Designing an antibody Fv against a bacterial helix-turn-helix transcriptional regulator

Target sequence (residues cited without a prefix): MDKEKLLKKFGEKVKLKRAELKLSQEELAFKCGFDRTYISLVERGLRNTSLSNLSILAEGLNTTISSLTEDL

Starting Fv (heavy chain H: and light chain L:, each numbered sequentially): VH: QVQLQESGGGLVNLGGSMTLSCVASGFTFSKYAMSWVRQTPEKTLELVAAILAGSGITYYPDTLKGRVTISRDNAKKTLYLQMSSLNFEDTALYYCARIDADDANLDYWGQGTTVTVSS VL: DIELTQSPPSLPVSLGDQVSISCRSSQSYVAPGGVYYFHWYLQKPGQSPKLVIYKVSNRASGVPDRFSGSGSGTDFTLKISRVAAEDLGLYFCSQTYRMNITFGSGTKLEIK

Backbone model:
């Protein structure tokens, strides 16, 4: 899977998980200690997140790295 | 104009319980995270609790977990704080404060309601 | 929890003075993109706290340009270039991290 397809697929999964929790991008950013622009870029597949930020993001989405990266 | 009005403070016995209320107006309450912040007699400020808008996800500092509950009623535009097992360190002026969505600061504060714990 | 050490605790001044208030955090936290969620509040006597500076250096609405903020890492500063009577009161630094909001111990700006 090329980089662009991977990041877009991951971003869509983040967006869906956030929506399930009824979180705005701003609220997910607040939970994670990120800024909303970072969340927006990740969700649009425009940011390649680090492993440490992936861990924080999974925690903010009440899930695990394993679950969040499943089927990518 | 954004307004936040706290109520429900007063004198309470050691070990007792109480509920504070904050009525909001002048903004779409259901779209904002909200918080309770207290100011001790020594004038220090402490977060007591926070609650997100749609999800209702809450945050409590470790020292207060298990004794406080933040909740909201979006239809009544009202924020609540329930406190139990009150001790003397809970004597403070309790503020309702709105959390800015983009900048995560406390952009509007109420006038506060005083809680005094006595024996 | 991130602890904020604010200094000085009291700052006696004459009107027109230039003053600086320092705040140091126990841990550096910067959001992706280099953003610090570090803010300054002023509480005038008998009033609720009001936002003065947000995200290090941005003035809140209605705050005069004699107020400026700076800093990075663990060290942050609020500067007032010409203290006016309406600037007197209790200043708090604050940091937001993952739904937690912590405050410095306060600096009282008062007339000598």
């Amino acid at each position: 899977m090329d980089k662009e397809k991977l990041l877009k697929k991951f971003g869509e999964k983040v967006k869906l998980k956030r929506a399930e929790l009824k979180l705005s991008q701003e609220e997910l950013a607040f939970k994670c200690g990120f800024d909303r622009t970072y969340i927006s870029l990740v969700e649009r597949g425009l940011r390649n997140t680090s492993l440490s930020n992936l861990s924080i993001l999974a925690e903010g989405l009440n899930t695990t790295i394993s679950s969040l990266t499943e089927d990518l | 104009q954004v307004q936040l009005q706290e109520s429900g403070g007063g004198l309470v016995n050691l070990g007792g319980s109480m509920t504070l209320s904050c009525v909001a107006s002048g903004f779409t309450f259901s779209k904002y995270a909200m918080s309770w912040v207290r100011q001790t007699p020594e004038k220090t400020l402490e977060l007591v609790a926070a609650i997100l808008a749609g999800s209702g996800i809450t945050y409590y500092p470790d020292t207060l977990k298990g004794r406080v509950t933040i909740s909201r009623d979006n239809a009544k535009k009202t924020l609540y704080l329930q406190m139990s097992s009150l001790n003397f360190e809970d004597t403070a002026l309790y503020y309702c404060a709105r959390i800015d969505a983009d900048d995560a600061n406390l952009d509007y504060w109420g006038q506060g309601t005083t809680v005094t714990v006595s024996s | 929890d991130i602890e904020l050490t604010q200094s000085p605790p009291s700052l006696p001044v004459s009107l027109g003075d230039q003053v600086s208030i320092s705040c140091r955090s126990s841990q550096s936290y910067v959001a992706p993109g280099g953003v610090y969620y570090f803010h300054w509040y002023l509480q005038k006597p008998g009033q609720s706290p009001k936002l003065v500076i947000y995200k290090v250096s941005n003035r809140a609405s209605g705050v005069p340009d004699r107020f400026s903020g700076s800093g990075s890492g663990t060290d942050f500063t609020l500067k007032i270039s010409r203290v006016a009577a309406e600037d007197l009161g209790l200043y708090f630094c604050s940091q937001t991290y993952r739904m937690n909001i912590t405050f410095g111990s306060g600096t009282k700006l008062e007339i000598k």

Every structure and effect on binding described here comes from a prediction model's assessment of the interface, and none is measured.

Variant 1. H:A101 in CDR-H3 rests against E26 in a target helix. What does H:A101S do to the starting design? Result: Predicted binding is unchanged. Serine makes the same contact, and its hydroxyl apparently adds nothing useful. The starting design remains the parent, the best design so far.

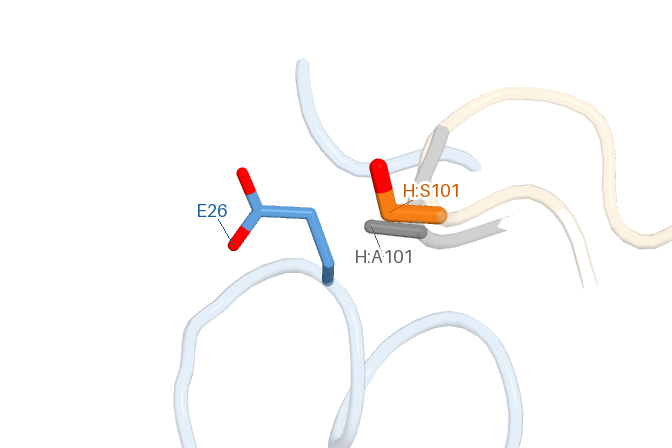
H:A101S beside target E26, with the old side chain gray, the new one orange and target residues blue. The close-ups each come from a single predicted structure, whose polar contacts are dashed; the text follows the consensus of the predictions, so the two can differ.

Variant 2. H:S55 in CDR-H2 touches L23 and shares a backbone hydrogen bond with K22, while L:Y37 in CDR-L1 lies against D35. How does H:S55M with L:Y37K compare? Result: The score is about level, and the parent stays. Methionine contacts L21 and K22, moving the backbone bond to L21, and lysine bonds to the backbone of F34. H:D102 gains a salt bridge to R36, and L:V35 meets D35, yet these rearrangements bring no net benefit.

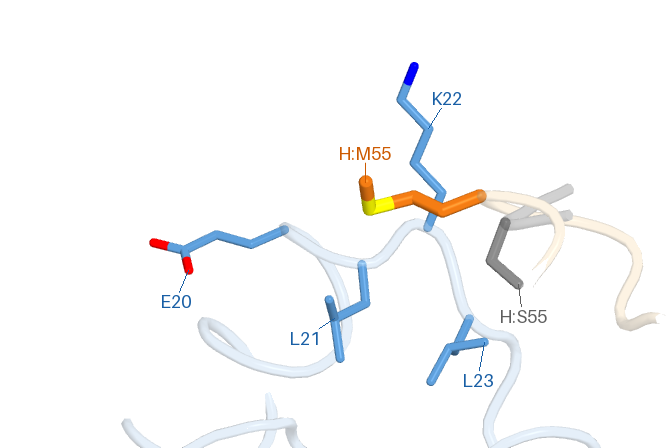
H:S55M with target residues E20, L21, K22 and L23.

Variant 3. H:A33 in CDR-H1 has no steady contact with the target. What follows from H:A33P? Result: Predicted binding is improved, and this variant becomes the parent. Proline lies against E27, as H:A101 now does too. L:Y37 adds contact with F34 and a hydrogen bond to the D35 backbone, and H:D102 no longer sits close to the like charge of E26. The compact, rigid ring probably helps seat the heavy chain on this helix.

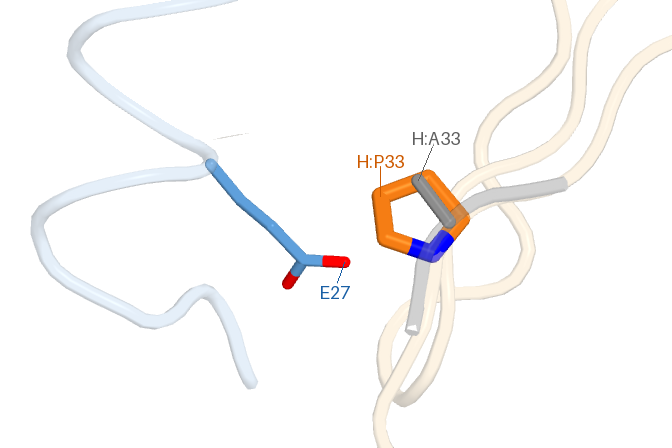
H:A33P beside target E27.

Variant 4. H:P33 touches E27, and L:M99 in CDR-L3 lies against F30 and K31, with a backbone hydrogen bond to F30. What happens with H:P33R and L:M99Y together? Result: The variant is far inferior by the score and is dropped. The model cannot place the complex reliably, so no new contacts can be read. Larger side chains may crowd the helix, but either substitution could be responsible.

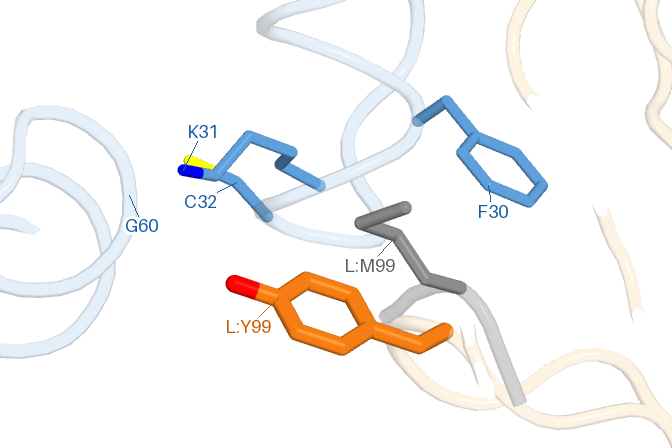
L:M99Y with target residues F30, K31, C32 and G60.

Variant 5. L:Y37 contacts F34 and D35 in a target loop and hydrogen bonds to the backbone of both, whereas L:A60 in CDR-L2 has no consistent partner. How do L:Y37F and L:A60F fare? Result: The pair is superior by the score, and both pass into the new parent. L:F37 keeps the F34 contact without the hydrogen bonds, and L:F60 stays clear of the target. L:R98 loses touch with K31, and H:D102 nears the like charge of D35. These contacts do not explain the gain, and this variant alone cannot assign it to either substitution.

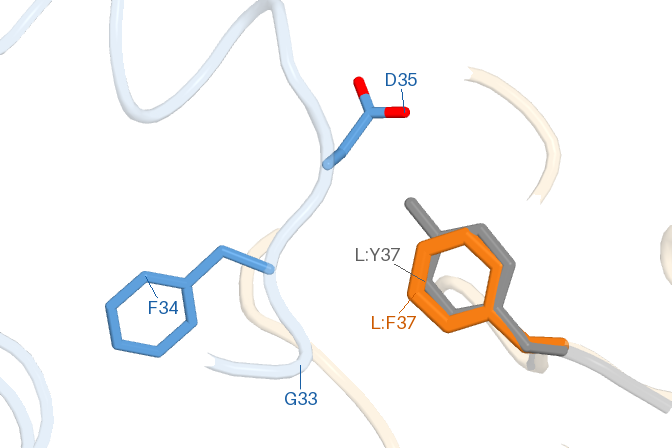
L:Y37F with target residues G33, F34 and D35.

Variant 6. L:F37 sits against F34. What is the effect of L:F37Y, which restores the hydroxyl while keeping L:F60? Result: Predicted binding is reduced, so phenylalanine stays. Tyrosine touches F34 and bonds to its backbone, and L:R98 regains K31. This comparison isolates position 37 and favors the plain aromatic ring, perhaps because the hydrogen bond does not repay the cost of taking a hydroxyl out of water.

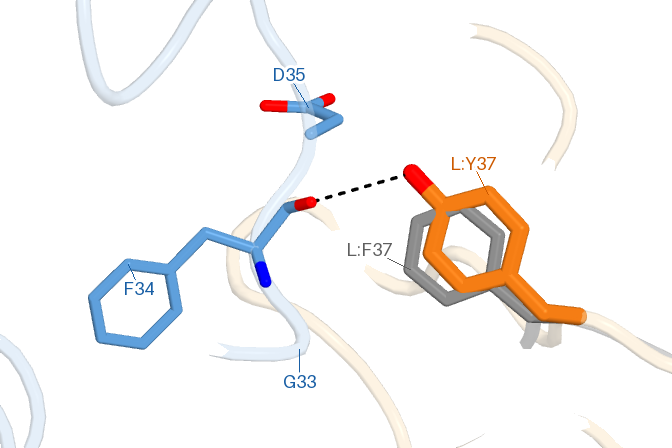
L:F37Y with target residues G33, F34 and D35.

Variant 7. L:R98 in CDR-L3 contacts C32 and I56 and forms a salt bridge with E59 on a target helix. How does the design respond to L:R98L? Result: Predicted binding is greatly reduced, and arginine is kept. Leucine touches only C32. It is shorter and uncharged, so the loss probably reflects both the missing salt bridge and the missing reach to I56.

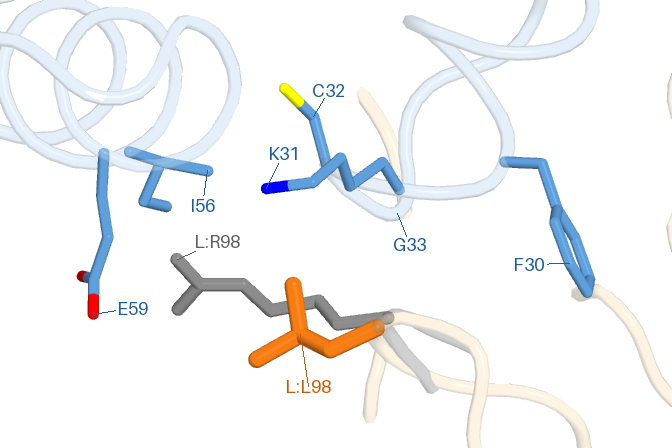
L:R98L with target residues including C32, I56 and E59.

Variant 8. L:V35 in CDR-L1 rests on D35. What comes of L:V35I? Result: The score barely moves, leaving the parent in place. Isoleucine makes the same contact, and its extra carbon finds no further partner. H:D102 is no longer near D35, without evident benefit.

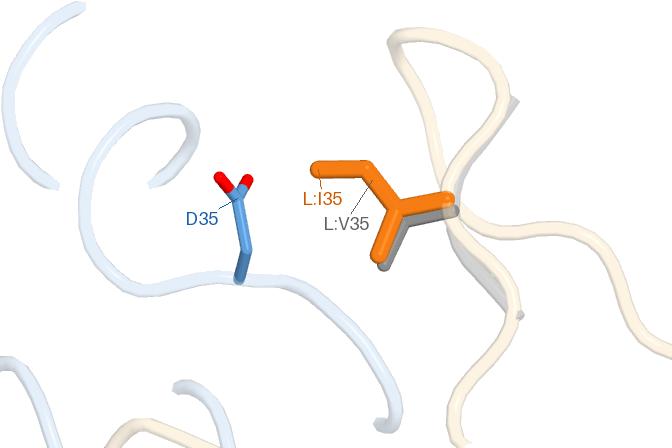
L:V35I beside target D35.

Variant 9. In the current parent, H:S55 lies against K22 and L23. What does removing its side chain with H:S55G do? Result: Predicted binding is unchanged, and serine stays. Glycine has no lasting contact with the target, which suggests that the serine contributes little.

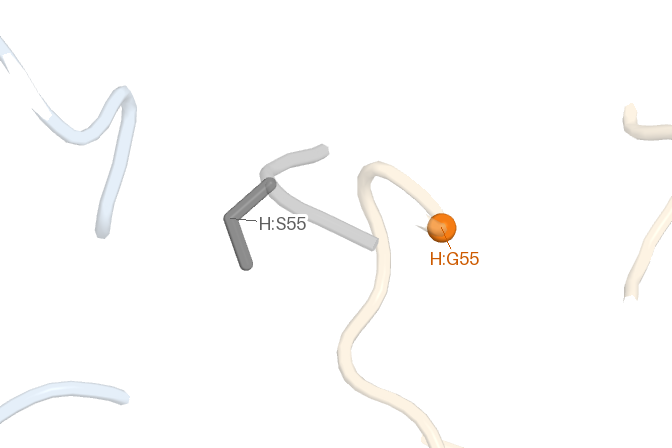
H:S55G, with the old binder laid onto the new pose and no target residue close enough to be drawn.

Variant 10. L:A31 in CDR-L1 only grazes G33, F34 and D35. How does L:A31S compare? Result: This variant is superior by the score and takes over as parent. Serine settles against F34 and D35 and hydrogen bonds to D35. L:G33 adds a backbone bond to D35, L:Y97 meets target G33, L:R98 recovers K31, and the close approach of H:D102 to D35 disappears. A small hydrogen bond donor suits an aspartate, and it likely draws the neighboring residues onto the target loop.

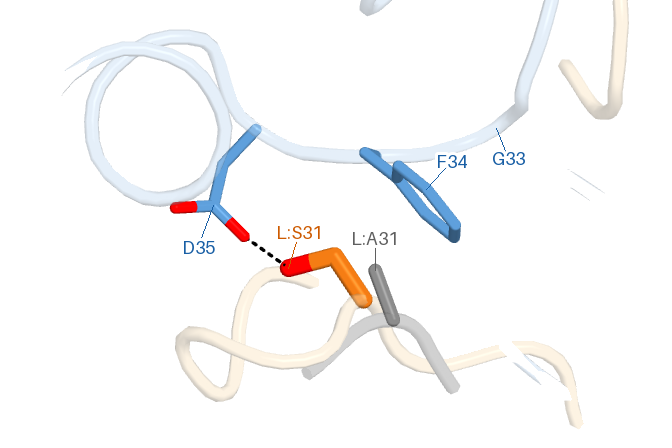
L:A31S with target residues G33, F34 and D35.

Variant 11. In CDR-H2, H:G54 brushes K22 and E27, and H:I57 leans on K31. What do H:G54A and H:I57T do together? Result: Predicted binding holds steady, and neither is adopted. Alanine remains at the fringe, threonine keeps the K31 contact, and H:L52 also reaches K31. The interface changes little, which fits the outcome.

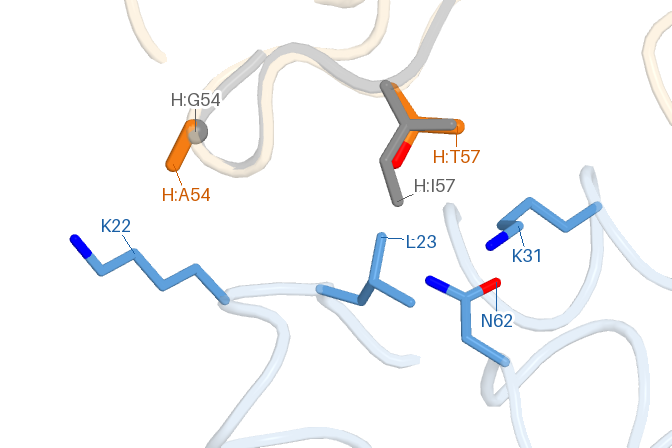
H:I57T and H:G54A with target residues K22, L23, K31 and N62.

Variant 12. L:G33 in CDR-L1 hydrogen bonds to D35 through its backbone. What is the outcome of L:G33T? Result: The variant scores about the same as the parent, which is retained. Threonine preserves that bond, adds another to D35, and touches D35 and Y38, while L:R98 loses K31. There is evidently room for a side chain, but no net reward for this one.

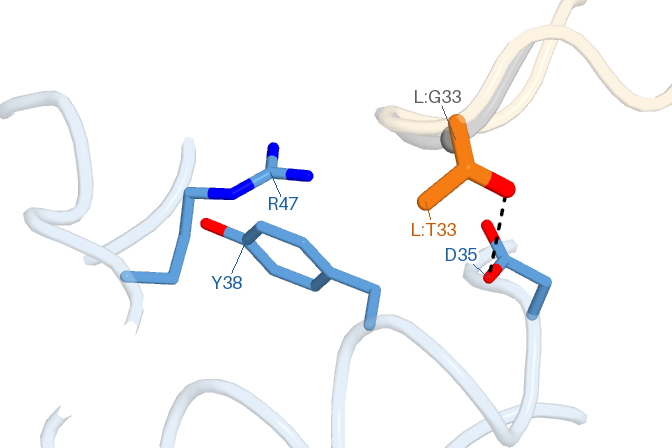
L:G33T with target residues D35, Y38 and R47.

Variant 13. H:S55 now only skims L21, K22 and L23, and H:I57 contacts K31. How does H:S55H with H:I57L perform? Result: It is inferior by the score and is set aside. Histidine lies against L21 and K22 and bonds to the E20 backbone, while leucine trades K31 for L23. Losing K31 may matter, since threonine kept it without penalty, but the two substitutions are not separated.

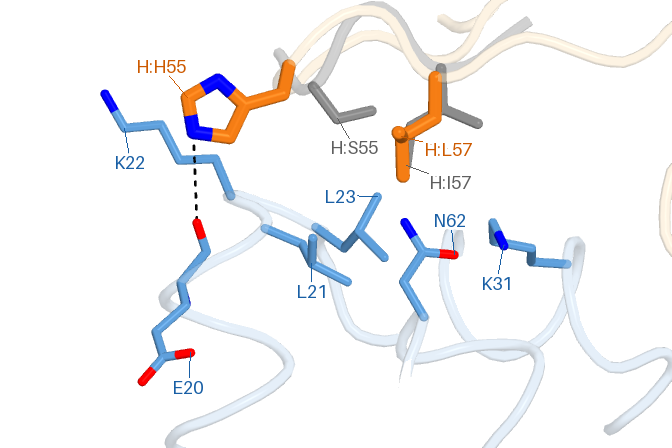
H:S55H and H:I57L with target residues including E20, L21, K22, L23 and K31.

Variant 14. H:S55 lightly touches L21 through L23, and L:R98 contacts K31, C32 and I56 while pairing with E59. What happens with H:S55T and L:R98I? Result: Predicted binding is reduced, so the parent stands. Threonine rests on L21 and K22, and isoleucine keeps only C32. The arginine's removal is the likelier cause, given that L:R98L alone left the same lone contact and also lowered the score.

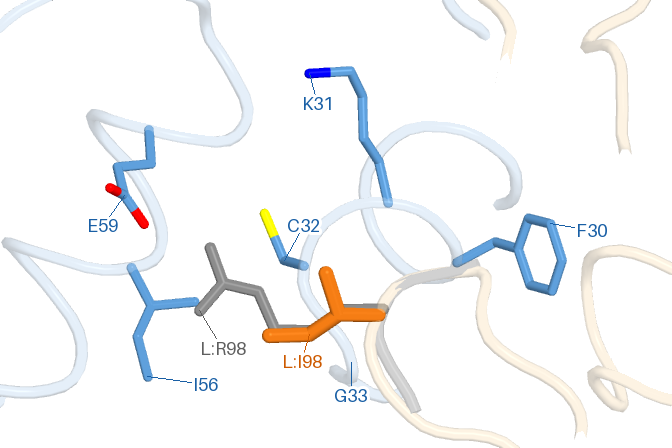
L:R98I with target residues including K31, C32, I56 and E59.

Variant 15. L:P32 in CDR-L1 lies against F34 and Y38 and makes a backbone hydrogen bond to R47, while the backbone of L:G33 bonds to D35. How does L:P32I with L:G33H fare? Result: The pair is far inferior by the score and is discarded. Isoleucine retains only Y38. Histidine bonds to D35 and R47 and touches D35, T37 and Y38, but L:S31 loses F34 and L:V35 loses D35. Replacing proline and glycine together may reshape CDR-L1 and loosen its hold on F34, though neither is isolated as the cause.

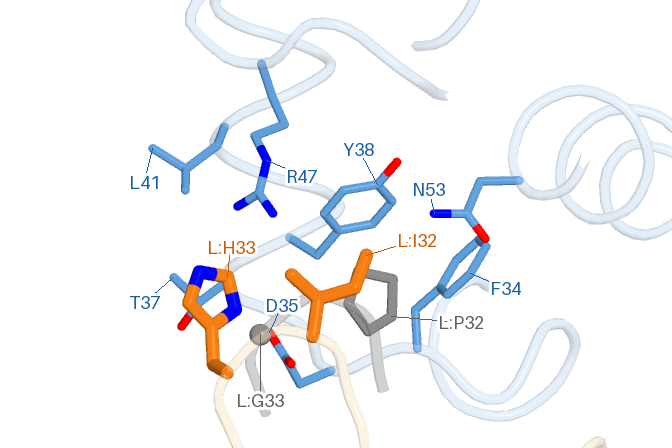
L:P32I and L:G33H with target residues including F34, D35, T37, Y38 and R47.

Variant 16. H:I57 rests against K31. What does H:I57T do on its own? Result: Predicted binding is unchanged, and isoleucine remains. Threonine holds the contact, H:L52 joins it at K31, and H:S55 forms a backbone hydrogen bond with K22. Both side chains branch at the beta carbon, so shape may count for more here than hydrophobicity.

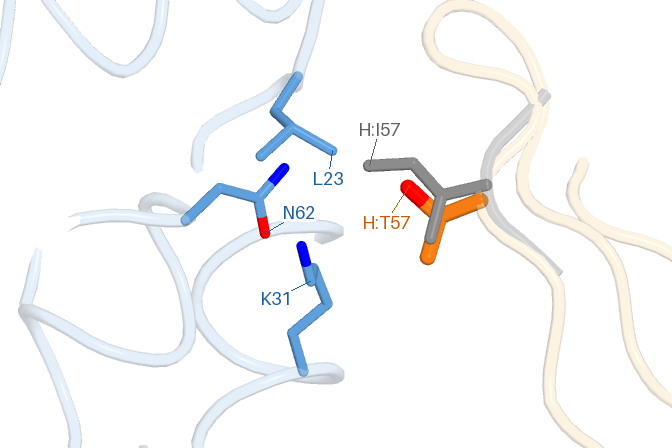
H:I57T with target residues L23, K31 and N62.

Variant 17. L:G33 engages D35 only through its backbone. What follows from L:G33E? Result: The score is essentially level, and the parent is kept. Glutamate preserves the backbone bond, touches D35 and Y38, and forms a salt bridge with R47. However, L:S31, L:V35 and L:F37 all stop packing against D35, which may cancel the benefit.

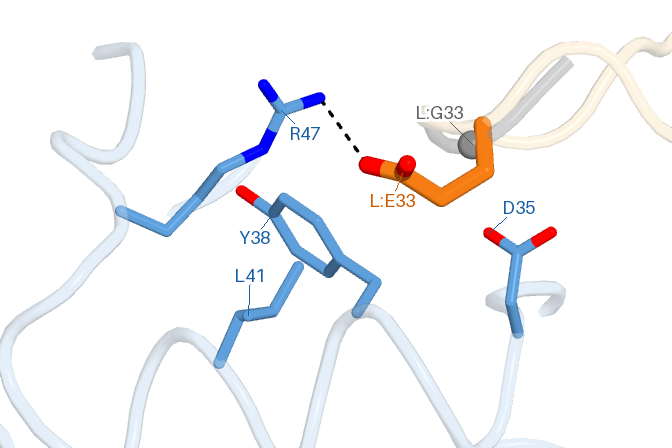
L:G33E with target residues D35, Y38, L41 and R47.

The best design is variant 10, which carries H:A33P, L:A31S, L:Y37F and L:A60F. Its predicted binding is greatly improved over the start, and its interface is modelled with confidence.

Final sequence: VH: QVQLQESGGGLVNLGGSMTLSCVASGFTFSKYPMSWVRQTPEKTLELVAAILAGSGITYYPDTLKGRVTISRDNAKKTLYLQMSSLNFEDTALYYCARIDADDANLDYWGQGTTVTVSS VL: DIELTQSPPSLPVSLGDQVSISCRSSQSYVSPGGVYFFHWYLQKPGQSPKLVIYKVSNRFSGVPDRFSGSGSGTDFTLKISRVAAEDLGLYFCSQTYRMNITFGSGTKLEIK

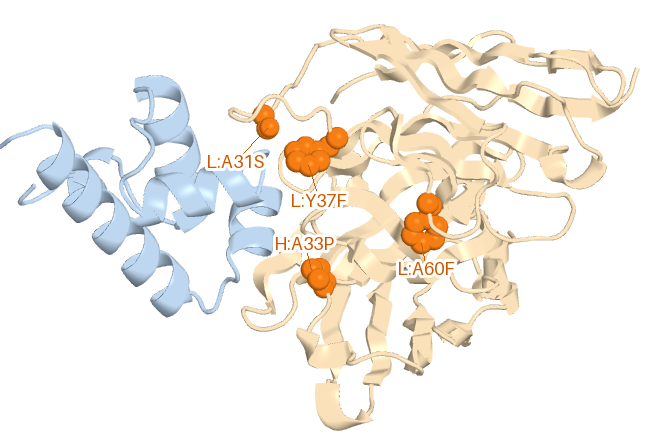
The whole final complex, with the target pale blue, the binder pale orange and side chains that differ from the start as orange spheres.

On the target helix bearing E27, F30 and K31, the predictions favor a compact, largely nonpolar surface. H:P33 and the backbone of H:A53 meet E27, while H:L52, H:I99, H:A104, L:T96 and L:M99 surround F30. Isoleucine or threonine at position 57 of the heavy chain covers K31. Beside this patch, they favor the long, positive L:R98, which reaches I56 and pairs with E59.

At the loop bearing F34 and D35, the predictions favor a small hydrogen bond donor, L:S31, and phenylalanine over tyrosine at L:F37, with L:P32 lying against F34 and Y38. L:F60 is carried along without a steady contact or a demonstrated benefit.

The changes to avoid are aliphatic replacements for L:R98 and the pairs H:P33R with L:M99Y, L:P32I with L:G33H, and H:S55H with H:I57L. H:A101, L:G33, L:V35 and H:S55 each tolerate some substitution without gain, so an added contact, even a salt bridge, does not by itself improve predicted binding.